The target is PRTRC system protein C from Betaproteobacteria: MSLTPVAVRRIFIYNGRTLPDPDPQMAPEAVKQFYSAIHADLTNAAVEGGNFEGDTQTYEFRRGVGTKG

The starting nanobody (VHH), numbered sequentially along its chain: QVQLVESGGGMVQPGGSLRLSCAASGFTFSDSSFSWVRRAPGKGPEWVSTISRSGGRTDYADSVKGRFTISRDNAKNTLYLQMNSLKPEDTALYYCAKLSFEDDDIDIYWGQGTQVTVSS

Folding the sequences together gives this model.
């Protein structure tokens, strides 16, 4: 049996756009907060997904229903 | 060429303070947002703080809120992180990161990091 080295690619989706992975060891919650520097509404978004499709792992930052407080 | 150079790290006792600097060159500083990210020994990167292009919006990880202050001086092309009331768990290599749109692309650049060690 031969194992081919395959780099796991991570994709982060926000508002239909793909955001670059800033560091492959950065937790998805930290990636969300990192991008809040240019996307202010990510502060309240949830991290969803993490499912694999082939060698690509896809996360989505999705705003939930607003919480009234 | 984009260059980010962190400095100001060192060894400090718990309760102490340090101010980190990130000197930037090779791009228009005022067009960029910045973040501080830290990596503790044996751990993955942890987001610490962000600052918008204008400096009007800042945000912090819960673990540093009230103790750390991010700021920028666009005249000096320098990003700062004032760290007060330091704790041993703040020990890490601290990186600044540039985030900007250029030609409709998101650019992310990292510095080399500056070490902060908080020990009693």
């Amino acid at each position: 049996m031969s194992l081919t080295p395959v780099a796991v690619r991570r994709i982060f989706i926000y508002n239909g756009r793909t955001l670059p992975d800033p560091d492959p060891q950065m937790a998805p919650e930290a990636v969300k907060q990192f991008y809040s520097a240019i996307h202010a509404d990510l502060t309240n978004a949830a991290v969803e997904g993490g499912n694999f499709e082939g060698d690509t792992q896809t996360y989505e930052f999705r705003r939930g229903v607003g919480t009234k407080g | 060429q984009v260059q980010l150079v962190e400095s100001g790290g060192g060894m400090v006792q718990p309760g102490g303070s340090l101010r980190l600097s990130c000197a930037a060159s090779g791009f228009t500083f005022s067009d960029s947002s910045f973040s501080w990210v830290r990596r503790a020994p044996g751990k993955g990167p942890e987001w610490v703080s962000t600052i918008s292009r204008s400096g009007g919006r800042t945000d912090y990880a819960d673990s540093v809120k009230g103790r750390f202050t991010i700021s920028r001086d666009n005249a000096k092309n320098t990003l700062y992180l004032q760290m007060n009331s330091l704790k041993p768990e703040d020990t890490a290599l601290y990186y600044c990161a540039k985030l900007s749109f250029e030609d409709d692309d998101i650019d992310i650049y990292w510095g080399q990091g500056t070490q902060v060690t908080v020990s009693s």

All structures and binding outcomes described here are computed predictions, and none has been measured.

With S33->A in CDR1 and L99->I in CDR3, the binder is predicted to outperform the starting design. Alanine gives up the serine's hydrogen bond to the backbone of target A37 but still rests against that residue. Isoleucine keeps the leucine's contacts with target F34, Y35 and I38 and loses the one with A37. Its branched shape may suit this hydrophobic helix face, although the gain cannot be assigned to either replacement alone. Both are kept, and this variant becomes the working design.

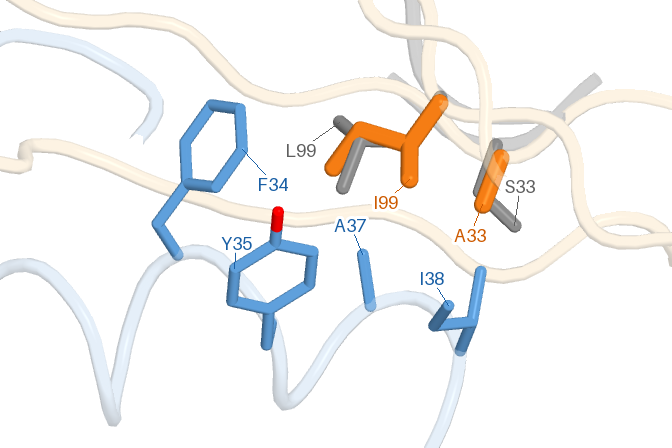
S33->A and L99->I, with old side chains in gray, new ones in orange, and target F34, Y35, A37 and I38 in blue. Only one of the repeated predictions is pictured each time, with dashes for its possible hydrogen bonds; some don't hold up in repeat predictions, and the text doesn't count them.

For predicted binding, R57->F in CDR2 together with A97->M in CDR3 is very harmful. The arginine hydrogen-bonds to the backbone of target S36 and A37, whereas phenylalanine only lies against S36 and A40. Methionine contacts target F34 as the alanine does, but binder W110 loses its packing against target P22 and F34. Crowding by the longer methionine, the lost hydrogen bonds, or both may be responsible. Neither replacement is kept.

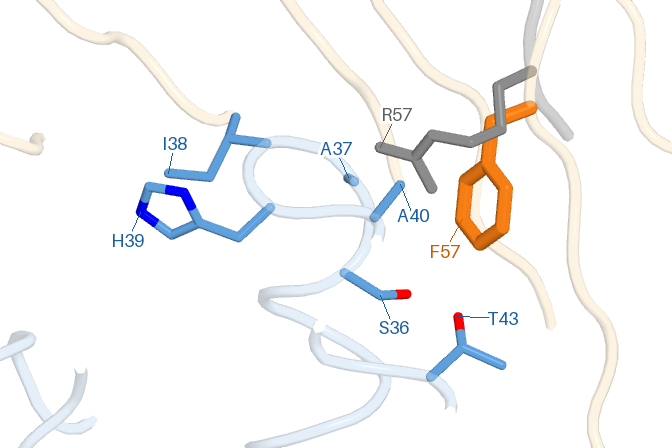
R57->F beside target S36, A37, A40 and T43.

Against the working design, R57->V with F101->E in CDR3 is computed to be about equivalent. Valine loses the arginine's backbone hydrogen bonds and only grazes target A40. Glutamate trades the phenylalanine's packing against target R17, I38 and H39 for a salt bridge with R17. A loss at one site may offset a gain at the other, or both effects may be small. The working design is unchanged.

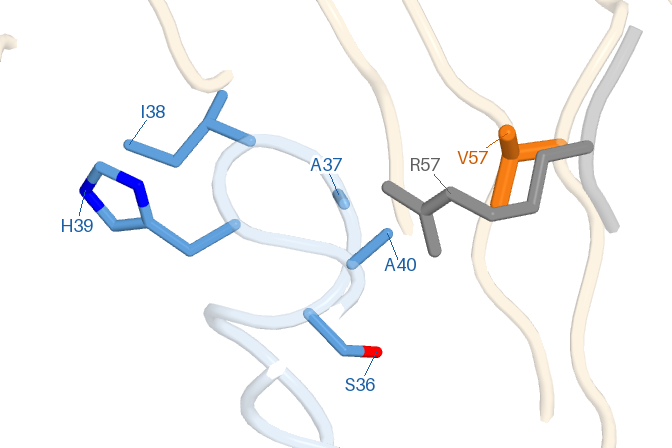
R57->V beside target S36, A37 and A40.

T50->P and S52->T, both in CDR2, are expected to leave the binder holding the target far less tightly. In the working design, T50 sits against target F34 and A37, and S52 just reaches A37. The variant cannot be placed reliably on the target, so its contacts are unknown. Proline lacks a backbone NH and could distort the strand supporting CDR2, though this is only an inference. The pair is discarded.

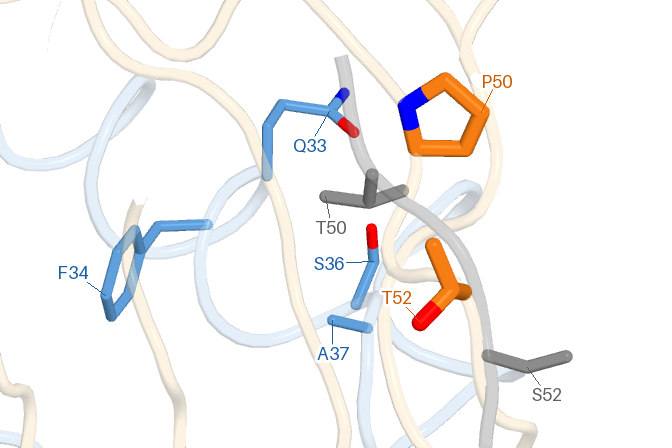
T50->P and S52->T laid onto the earlier design's pose, with target Q33, F34, S36 and A37.

With T50->K and the CDR3 replacement D103->W, the binder is predicted to underperform the working design. Lysine gains hydrogen bonds to target S36 and stays against A37, but leaves F34. Meanwhile, binder R57 loses its backbone hydrogen bonds, and binder W47 loses contact with target A30. Position 103 makes no lasting target contact as either residue, so the likelier cause is a long, charged side chain at 50 disturbing its neighbors. Neither is retained.

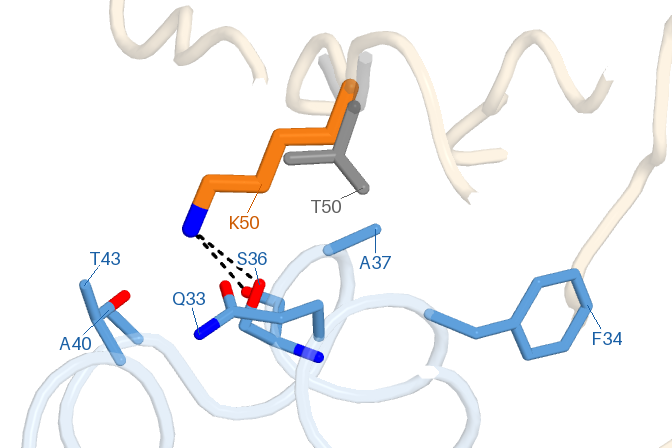
T50->K beside target F34, S36 and A37.

For modelled binding, A33->V with F101->Y is harmful. Valine extends the alanine's contact with target A37 to include I38. Tyrosine hydrogen-bonds to target R17 but gives up the phenylalanine's packing against R17, I38 and H39. Added bulk at binder position 33 may fit poorly against the helix, but its effect cannot be separated from the tyrosine's. The working design stands.

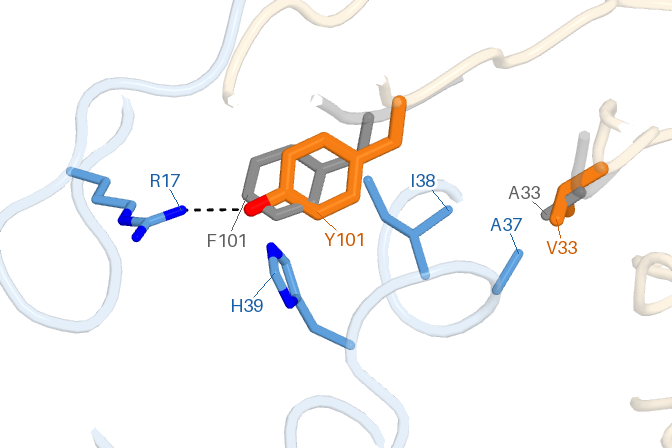
A33->V and F101->Y with target R17, A37, I38 and H39.

Relative to the working design, F101->L with D103->P is predicted to be about equivalent. Leucine keeps only the contact with target I38, while proline brushes target R17 from a position that had no steady partner. The aromatic ring at binder position 101 thus appears dispensable, at least in this pairing. Neither replacement is adopted.

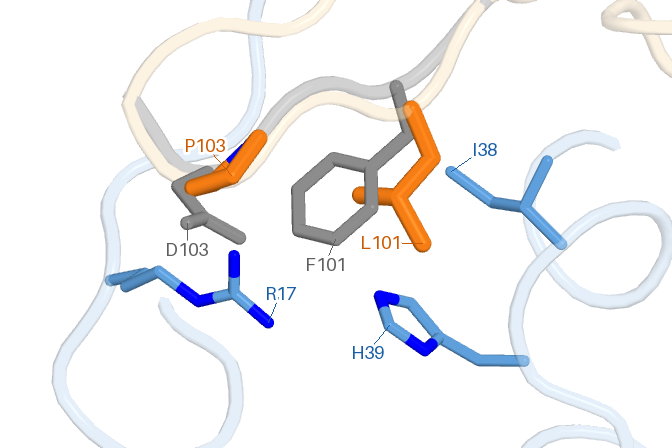
F101->L and D103->P with target R17, I38 and H39.

T50->V with I108->V in CDR3 is expected to leave the binder holding the target more tightly. V50 meets target F34 and A37 as the threonine does, but offers a methyl group in place of a hydroxyl, plausibly a better match for these nonpolar side chains. V108 stays against target F34 and Y35 and no longer reaches P22. The contacts do not show which replacement matters more, and both enter the working design.

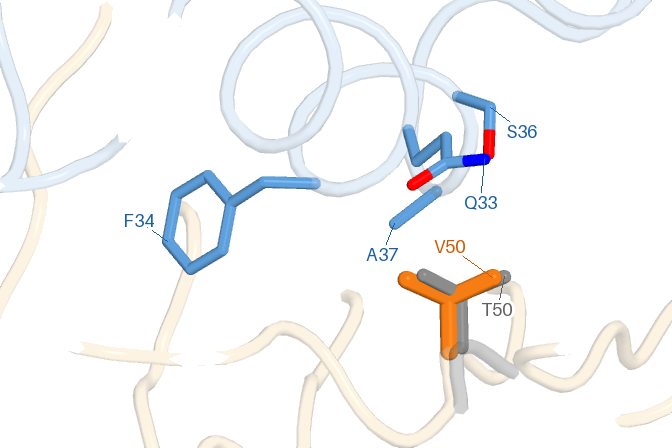
T50->V beside target Q33, F34, S36 and A37.

With F101->E alone, the binder is predicted to outperform the working design. In this background the phenylalanine makes only marginal contact with target I38, so little packing is given up, and glutamate forms a salt bridge with target R17. That charge pairing probably explains the gain. It also suggests that R57->V carried a cost when combined with this replacement earlier, although the backgrounds differ. E101 is carried forward.

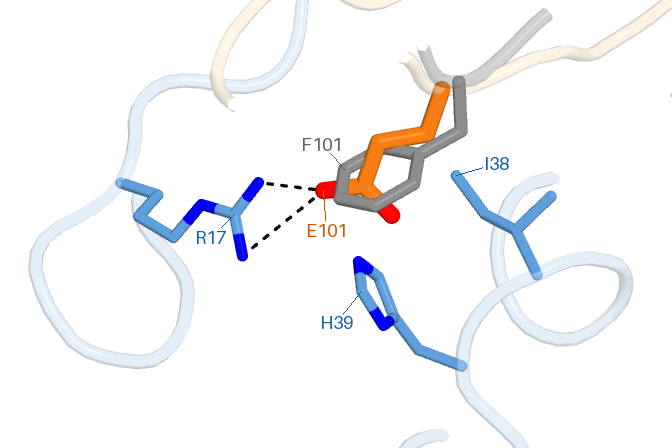
F101->E with target R17, I38 and H39.

For predicted binding, A33->W is harmful. Tryptophan keeps the contact with target A37, adds a hydrogen bond to its backbone and reaches I38, so the contacts alone do not explain the loss. Taken with the earlier valine variant, the result suggests that this CDR1 position accommodates a small side chain best. Binder A33 stays.

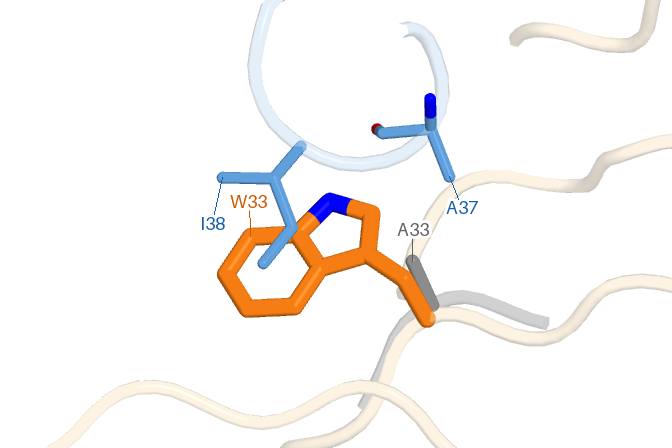
A33->W beside target A37 and I38.

Compared with the working design, I106->Y in CDR3 is computed to be about equivalent. Isoleucine already covers target L19, P20 and I38. Tyrosine preserves those contacts and adds packing and hydrogen bonds with target R17 and H39. The new polar interactions may only repay the cost of stripping water from the groups involved. The working design keeps I106.

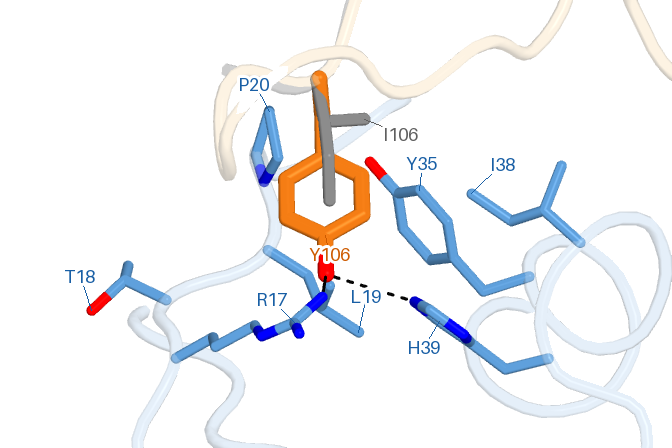
I106->Y among target R17, L19, P20, I38 and H39.

D103->I with D104->S, both in CDR3, is expected to leave the binder holding the target about as tightly. Position 103 only skims target R17 before and after, while serine gives up the salt bridge that D104 makes with that arginine. This second bridge may add little when binder E101 is available to pair with the same charge. Both aspartates remain in the working design.

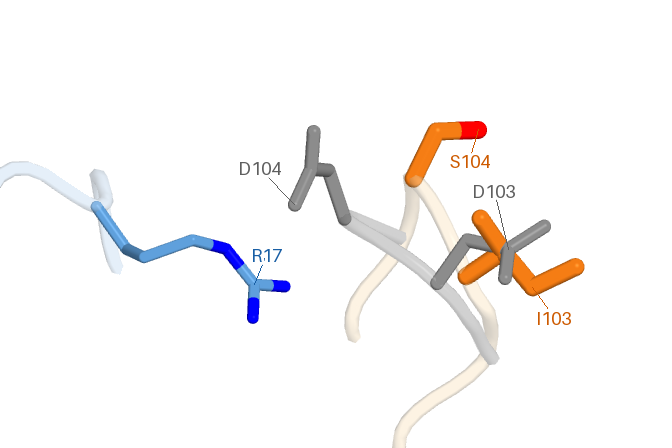
D103->I and D104->S near target R17.

With S52->Y and R57->W, the binder is predicted to underperform the working design by a wide margin. Where serine scarcely reaches target A37, tyrosine lies against A37 and A40 and hydrogen-bonds to the A40 backbone. Tryptophan contacts target T43, abandoning the arginine's hydrogen bonds to S36 and A37 and its contact with A40. Two large rings in CDR2 may be a poor substitute for an arginine that engages the backbone at the end of a helix. Both are discarded.

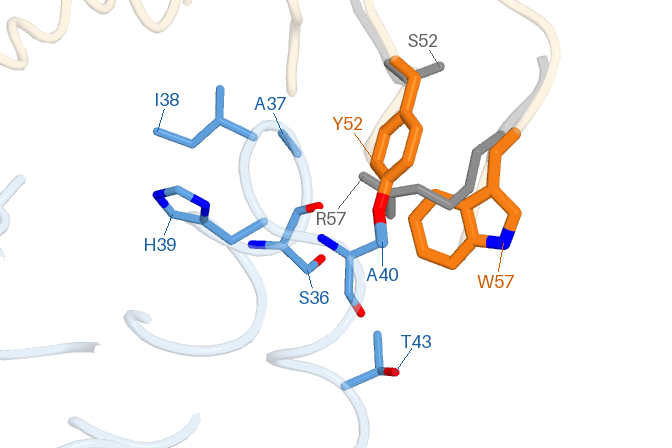
S52->Y and R57->W with target S36, A37, A40 and T43.

For modelled binding, R57->H with I99->F is very harmful. Histidine retains the hydrogen bond to the target S36 backbone and the contact with A40, but loses the bond to A37. Phenylalanine stays on target F34 and I38 while exchanging Y35 for A37. Weaker backbone recognition and a poorer fit at the center of the hydrophobic patch could both contribute. Neither replacement is kept.

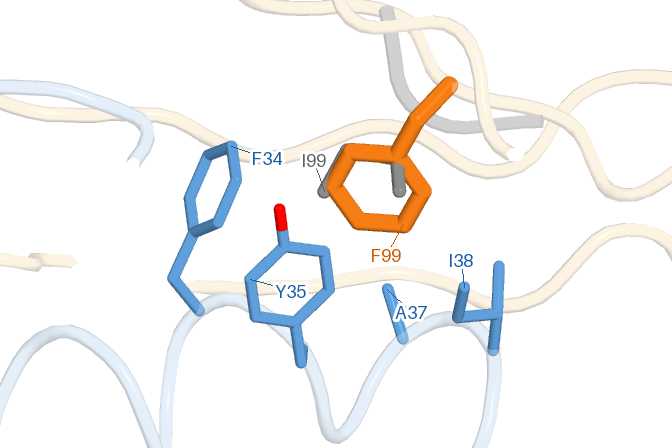
I99->F beside target F34, Y35, A37 and I38.

Against the working design, V50->T with V108->I is predicted to be worse. These restore the starting residues: threonine contacts target A37 but here misses F34, and isoleucine regains target P22. Binder I106 gains contact with target Y35, while binder W110 loses a hydrogen bond to the target P22 backbone. The two valines are therefore favored with E101 present as well, perhaps through better packing around target F34 and better seating of binder W110. Both valines stay.

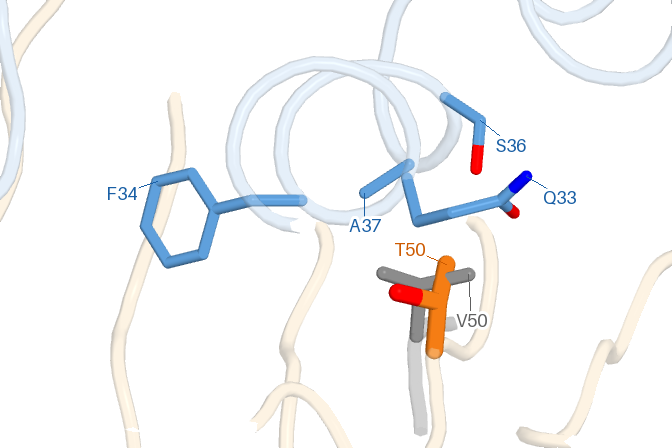
V50->T beside target Q33, F34, S36 and A37.

E101->W is expected to leave the binder holding the target less tightly. Tryptophan rests against target I38 but cannot replace the salt bridge with R17. Glutamate is thus favored over both phenylalanine and tryptophan in single replacements, suggesting that charge is worth more than hydrophobic area here. Binder E101 is retained.

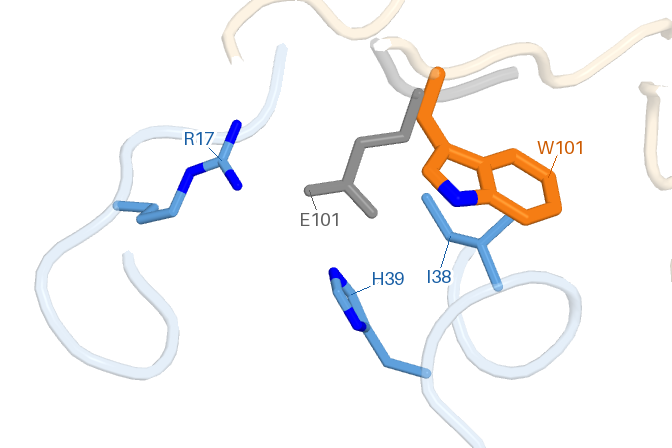
E101->W with target R17, I38 and H39.

With I99->E, the binder is predicted to fall far below the working design. Isoleucine nestles among target F34, Y35 and I38, whereas the glutamate variant yields no dependable model of the complex. A likely reason is the cost of burying a carboxylate in a hydrophobic patch with no countercharge. Binder I99 is retained.

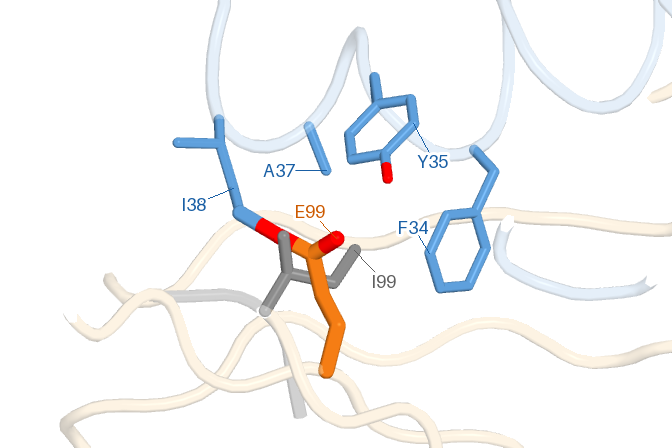
I99->E with target F34, Y35, A37 and I38.

The best design overall carries S33->A, T50->V, L99->I, F101->E and I108->V. It is predicted to bind far better than the starting nanobody, and its interface is modelled with confidence.

Its sequence: QVQLVESGGGMVQPGGSLRLSCAASGFTFSDSAFSWVRRAPGKGPEWVSVISRSGGRTDYADSVKGRFTISRDNAKNTLYLQMNSLKPEDTALYYCAKISEEDDDIDVYWGQGTQVTVSS

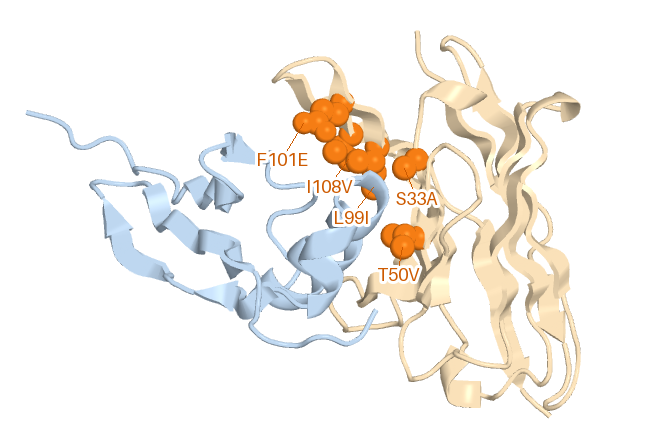
The whole final complex, with the target in pale blue, the binder in pale orange and the side chains that differ from the start as orange spheres.

The predictions favor a binder that covers the target's helical patch of F34, Y35, A37 and I38 with compact nonpolar side chains: alanine at 33, isoleucine at 99, and valine at 50 and 108. These arrived in pairs, so their individual shares remain uncertain. Binder S35, V37, W47, A97 and W110 also surround target F34, framework P45 lies against target M26, and framework R39 pairs with target D23, though none of these was varied alone. Binder position 106 covers target L19, P20 and I38, and does about equally well as isoleucine or tyrosine.

At the edges of the patch, the predictions favor glutamate at 101 opposite target R17 and, less directly, arginine at 57 to hydrogen-bond to the backbone of target S36 and A37. Binder positions 103 and 104 appear more tolerant. The changes to avoid are a negative charge at 99, bulk at 33 and a large aromatic in place of E101. On the evidence of paired replacements, the same goes for proline or lysine at 50, aromatic rings at 52, 57 or 99, and methionine at 97. Extra contacts alone do not reliably improve predicted binding to this target.